The target was a MerR family transcriptional regulator from a Gammaproteobacteria bacterium.

Target sequence: MASTPKQTLTGLILDDNCLFTLDEMSKACAVRIEFIIELVDEGIVEPMQRQRKQSQWSFTGRSMLRVRKARRLQQDLGINLAGIALVLDMLEENERLRERLSRLL

Starting nanobody, numbered sequentially along the chain: QVKLQESGGGLVQPGGSLRLSCASSVPISRFNRMGWYRQAPGKQRELVAGIRDNGDTRYADSVKGRFTISRDDAKNTVFLQMNSLTTEDTAVYYCNAIVISPGDVSQYWGQGTQVTVSS

All structures and binding outcomes here were computed, with no affinity measurements behind them.

Round 1 tried Y108D in the binder's CDR3, and the rank held level. Neither tyrosine nor aspartate kept a lasting contact with the target, so the starting design stayed in place.

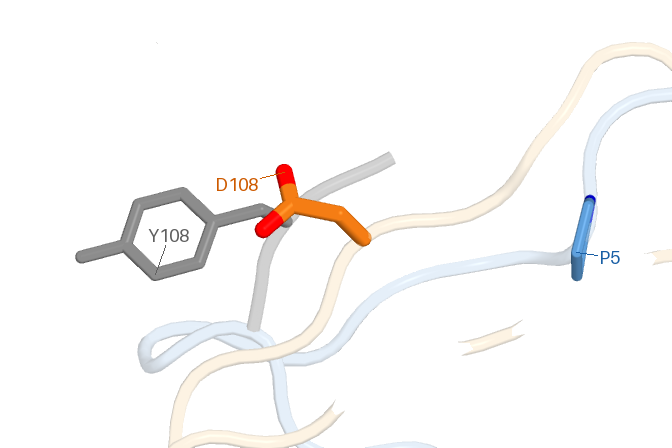
Y108D near target P5, with the old side chain gray, the new one orange and target residues blue. Throughout, dashed lines are the polar contacts of just the one model drawn; the discussion ignores those that don't recur across predictions.

In round 2, R52M and Q107L together were predicted to destabilize the complex and were dropped. In CDR2, methionine only grazed target E24, where arginine had formed a salt bridge. In CDR3, leucine traded glutamine's hydrogen bond to the target G11 backbone for packing against target L12 and C18. The binder shifted, and its I100 lost target F20. The new packing apparently did not repay these losses.

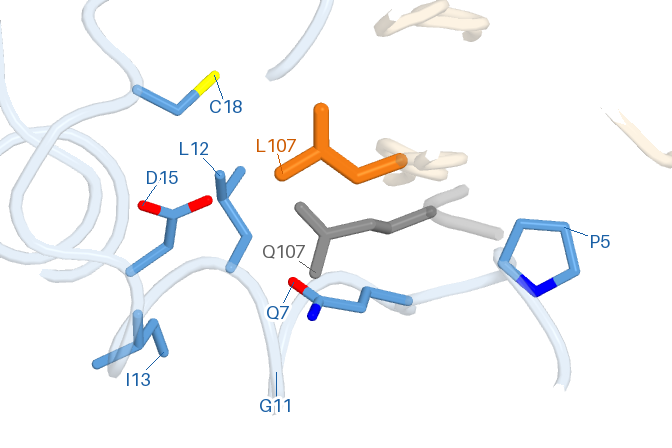
Q107L with target G11, L12 and C18.

Round 3 paired I100L with V105F in CDR3, ranked far worse and was discarded. Isoleucine had rested against target F20, E24, K27 and A28, and valine against target L12, A28 and M64. The variant could not be placed reliably, leaving its contacts unknown, though these largely nonpolar sites may be sensitive to shape.

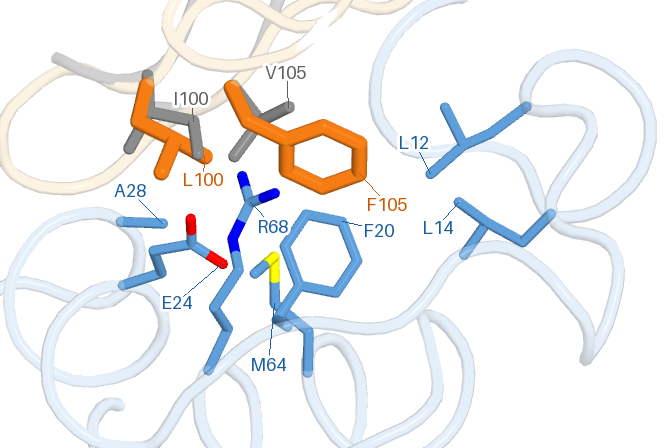
I100L and V105F with target L12, F20, A28 and M64.

R58G in CDR2 and S101Q in CDR3 left predicted affinity essentially unchanged in round 4 and were not kept. Glycine gave up arginine's faint contact with target L19, while glutamine, like serine, only skimmed target K27 and A28.

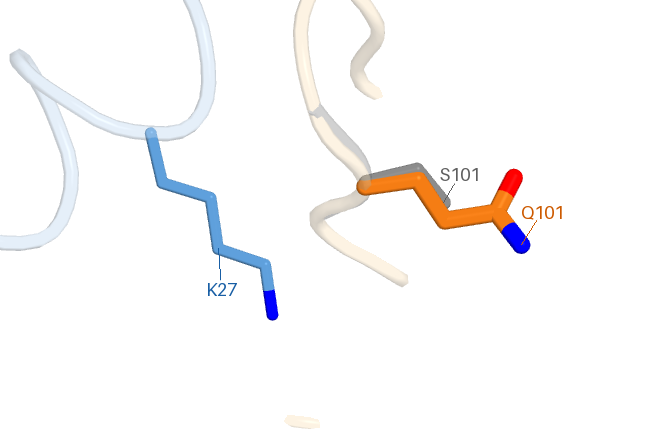
S101Q beside target K27.

Round 5 tested V105F alone, which was inferior by the score and was rejected. Phenylalanine retained target M64 but lost valine's contacts with target L12 and A28. A new salt bridge from binder D104 to target R68 did not rescue the design. The ring probably fitted poorly where the compact valine had sat.

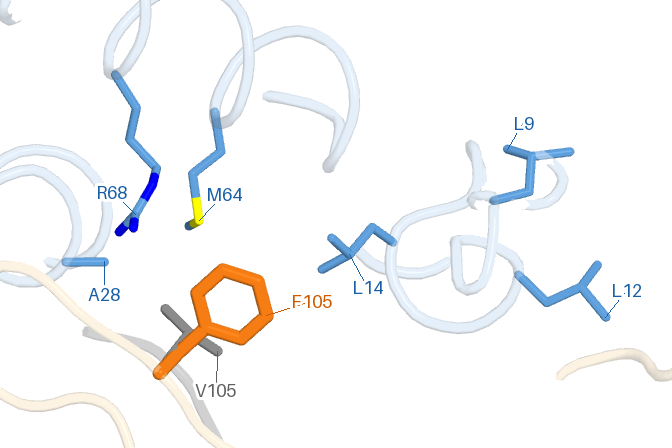
V105F with target L12, A28, M64 and R68.

With Y108F, round 6 tied with the starting design, which remained the best design so far. The binder moved, but the ring had no consistent partner on the target, with or without its hydroxyl.

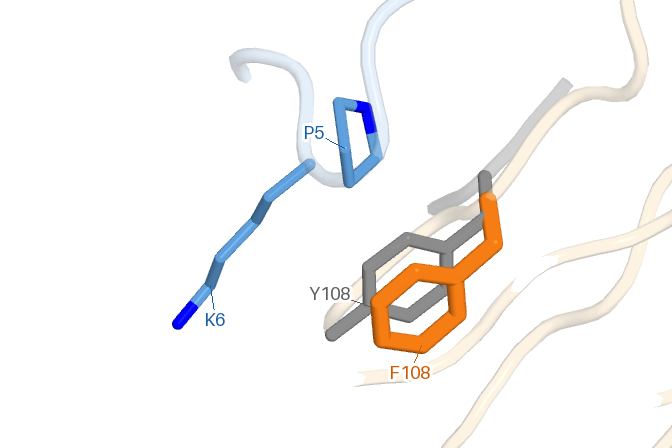
Y108F near target P5 and K6.

Round 7 combined P102G and Q107E in CDR3, a pair expected to reduce affinity and therefore dropped. Proline had leaned against target K27, and glutamine had hydrogen-bonded to the target G11 backbone. No dependable binding geometry emerged. Replacing rigid proline with glycine may have loosened the loop, but the two effects could not be separated.

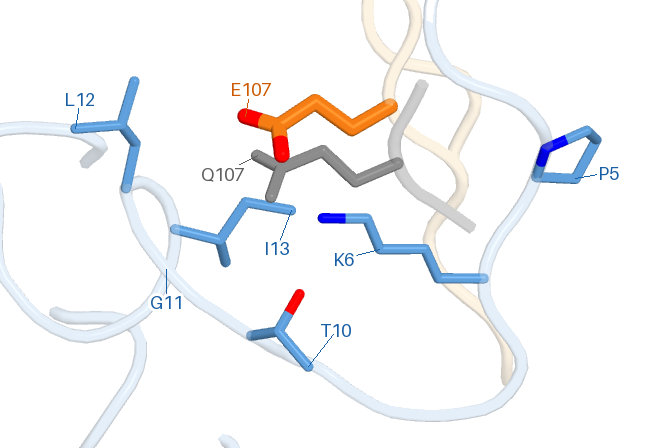
Q107E with target K6, G11 and L12.

Y108R, in round 8, made no appreciable difference to the rank and was set aside. Like tyrosine, arginine found no regular target partner. In this design, the position seemed indifferent to charge and aromaticity.

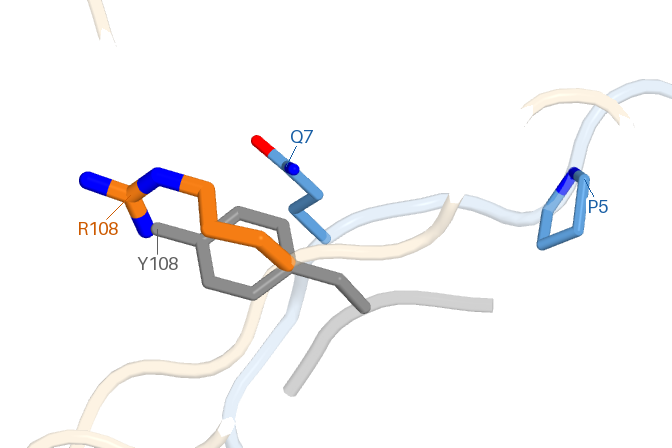
Y108R near target P5 and Q7.

Round 9 brought R52Y and P102V, which were neutral by the score and not adopted. Tyrosine only brushed target L19 and E24, losing the salt bridge to E24, while valine took over proline's contact with target K27. That bridge was thus apparently dispensable here, unless valine compensated.

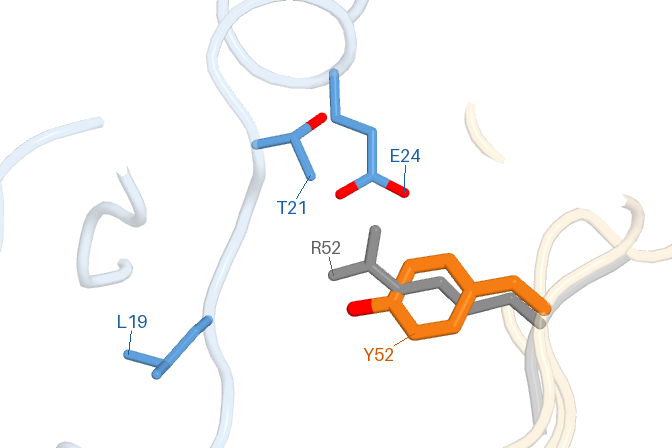
R52Y with target L19, T21 and E24.

In round 10, I100V and P102W were predicted to stabilize the complex, and both entered the best design so far. Valine preserved isoleucine's contacts with target F20, E24, K27 and A28. Tryptophan kept target K27 and also reached target A30 as the binder repositioned. Its broad ring plausibly covered more of that helix, including lysine's nonpolar stem, although neither substitution was tested alone.

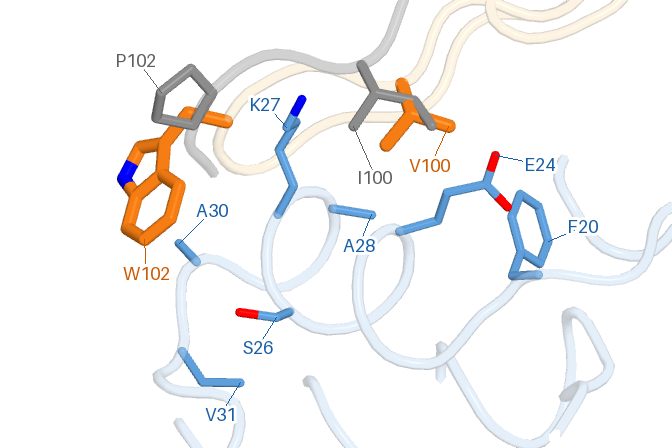
I100V and P102W with target F20, E24, K27, A28 and A30.

Round 11 added S101Y and D104N in CDR3, ranked on a par with the best design so far, and was not retained. Tyrosine remained as marginal to target K27 and A28 as serine. Asparagine kept aspartate's hydrogen bond to target A28, a link between backbones that needs no particular side chain.

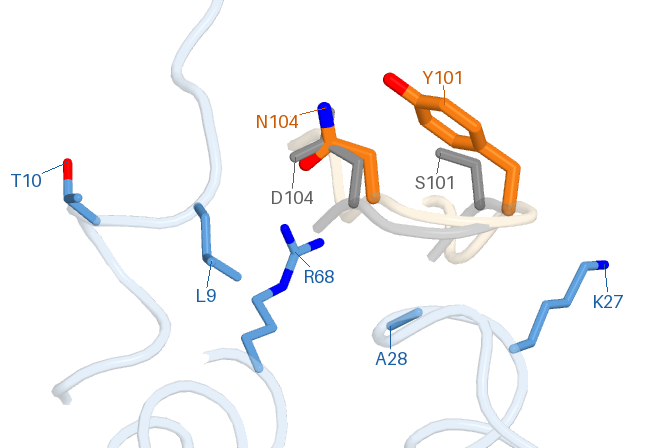
S101Y and D104N with target K27, A28 and R68.

For round 12, R33Q in CDR1 accompanied D104N; the pair was expected to enhance affinity and was carried forward. Glutamine kept arginine's hydrogen bond to the target L19 backbone but gave up a salt bridge to target E24. N104 again held the target A28 backbone. The previous round made R33Q the likelier contributor without isolating it, and the contacts did not explain the gain.

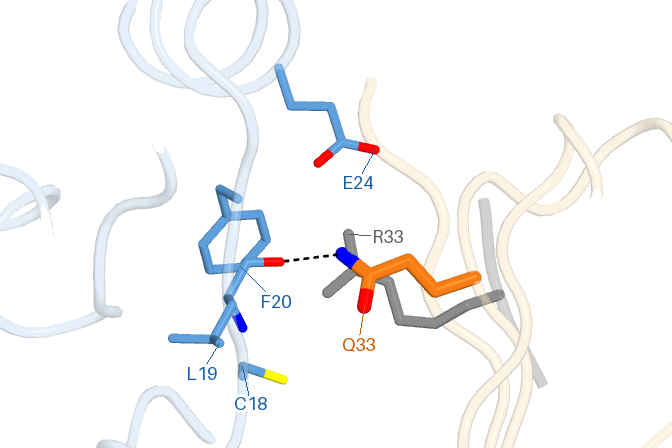
R33Q with target L19, F20 and E24.

The design from round 13, carrying R52I and W102F, was far inferior by the score and was discarded. Isoleucine lost both of arginine's links, to the target L19 backbone and target E24. Phenylalanine kept target A30 but lost K27, and in the shifted complex binder V105 parted from target F20. With R33 already replaced, R52 may have mattered more than in round 9, though the smaller ring could also have been responsible.

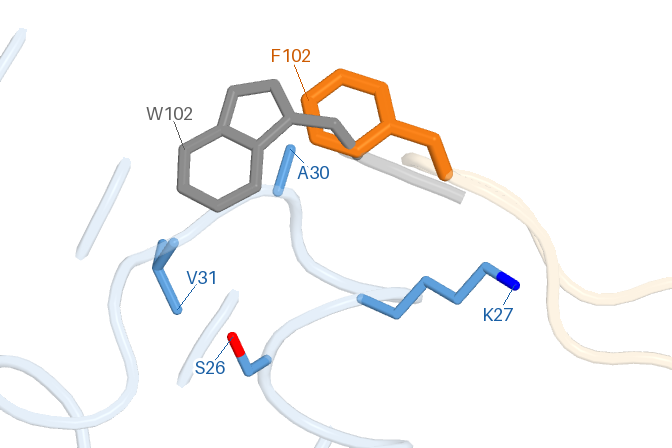
W102F with target K27 and A30.

Round 14 introduced G103D in CDR3, which ranked better and joined the best design so far. Aspartate preserved glycine's backbone hydrogen bond to target K27, then added packing against target A30 and salt bridges to target R68 and R71. The binder shifted, bringing its V105 against target L9. A short polar side chain appeared well suited to reaching arginines that glycine left largely unused.

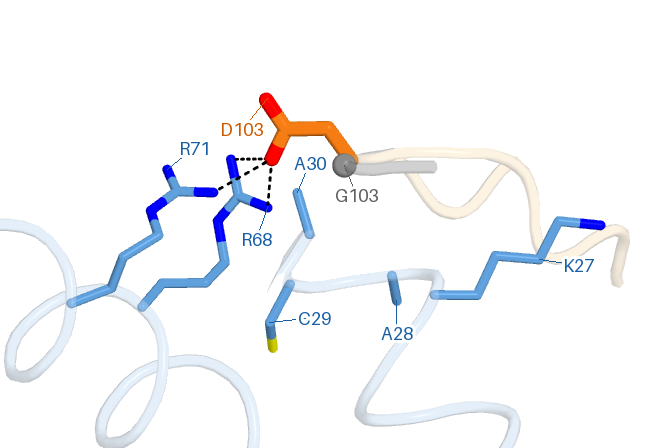
G103D with target K27, A30, R68 and R71.

S101V and Q107E, in round 15, were predicted to leave stability about the same and were not kept. Valine, like serine, hardly met target K27 and A28. Glutamate moved the backbone hydrogen bond at binder position 107 from target Q7 to K6 and touched target L12. Binder Y108 lost the contact it had by then acquired with target K6, so these changes may have balanced out.

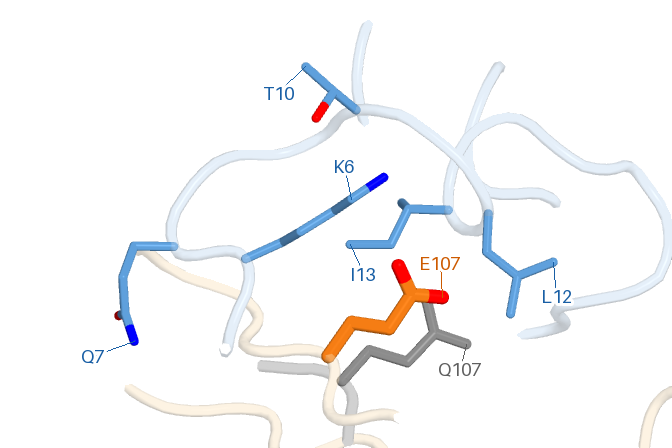
Q107E with target K6, Q7 and L12.

Round 16 took S101V alone, with no real change in rank, and serine stayed. Both side chains made only glancing contact with target K27 and A28.

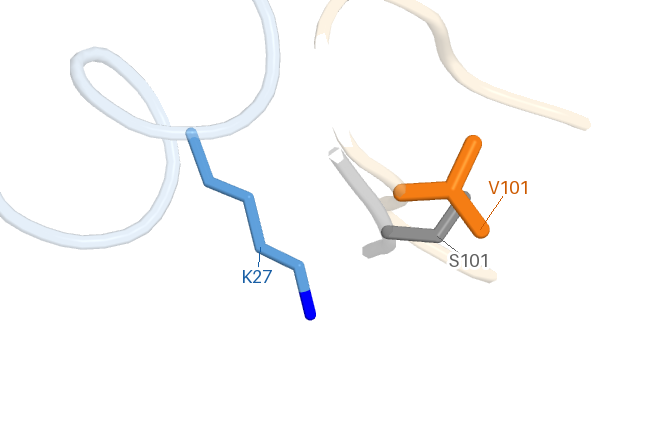
S101V beside target K27.

In round 17, D103N was expected to leave affinity similar, and aspartate was retained. Asparagine kept the contacts with target K27 and A30 and replaced the salt bridges to target R68 and R71 with hydrogen bonds. Other contacts rearranged as the binder moved, but the tie suggested that polar pairing with these arginines could suffice without a negative charge.

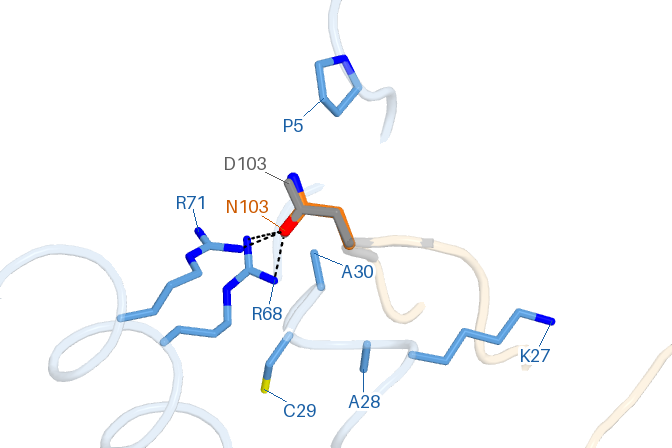
D103N with target K27, A30, R68 and R71.

Round 18 tried S101N, which was comparable by the score and was not adopted. Asparagine stayed as peripheral to target K27 and A28 as serine, and a new hydrogen bond from the binder V100 backbone to target K27 brought no clear benefit.

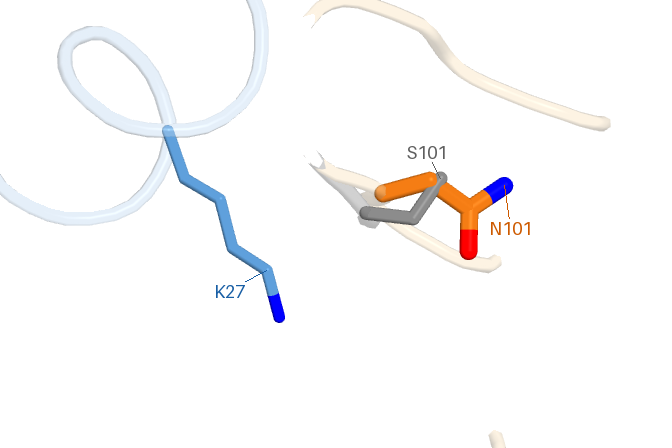
S101N beside target K27.

The best design overall came from round 14 and carried R33Q, I100V, P102W, G103D and D104N. It ranked far better than the start, with moderate confidence in its predicted interface.

Final sequence: QVKLQESGGGLVQPGGSLRLSCASSVPISRFNQMGWYRQAPGKQRELVAGIRDNGDTRYADSVKGRFTISRDDAKNTVFLQMNSLTTEDTAVYYCNAIVVSWDNVSQYWGQGTQVTVSS

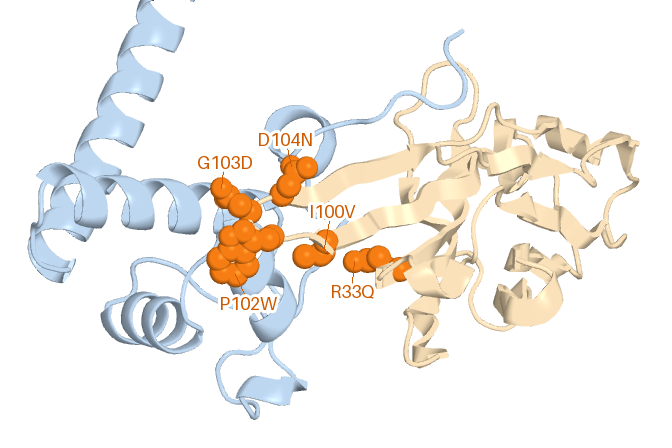
The whole final complex, with the target pale blue, the binder pale orange and side chains that differ from the start as orange spheres.

The predictions favored an interface carried mainly by CDR3. Binder positions 100 and 105 suited compact hydrophobic side chains: valine at 100 against target F20, E24, K27 and A28, and valine at 105 against target L9, I13, F20 and M64. The best design placed tryptophan at binder 102 across target K27 and A30. Binder 103 suited aspartate or asparagine facing target R68 and R71, while the backbone at 103 and 104 bonded to target K27 and A28.

Outside CDR3, the favored combination had binder Q33 bonding to the target L19 backbone and binder R52 pairing with target E24. Binder positions 101 and 108 tolerated varied side chains with little predicted return. The clearest substitution to avoid was phenylalanine at binder 105. The predictions also disfavored methionine or isoleucine at 52, leucine at 100 or 107, and glycine or phenylalanine at 102, though each of those was tested only alongside another substitution.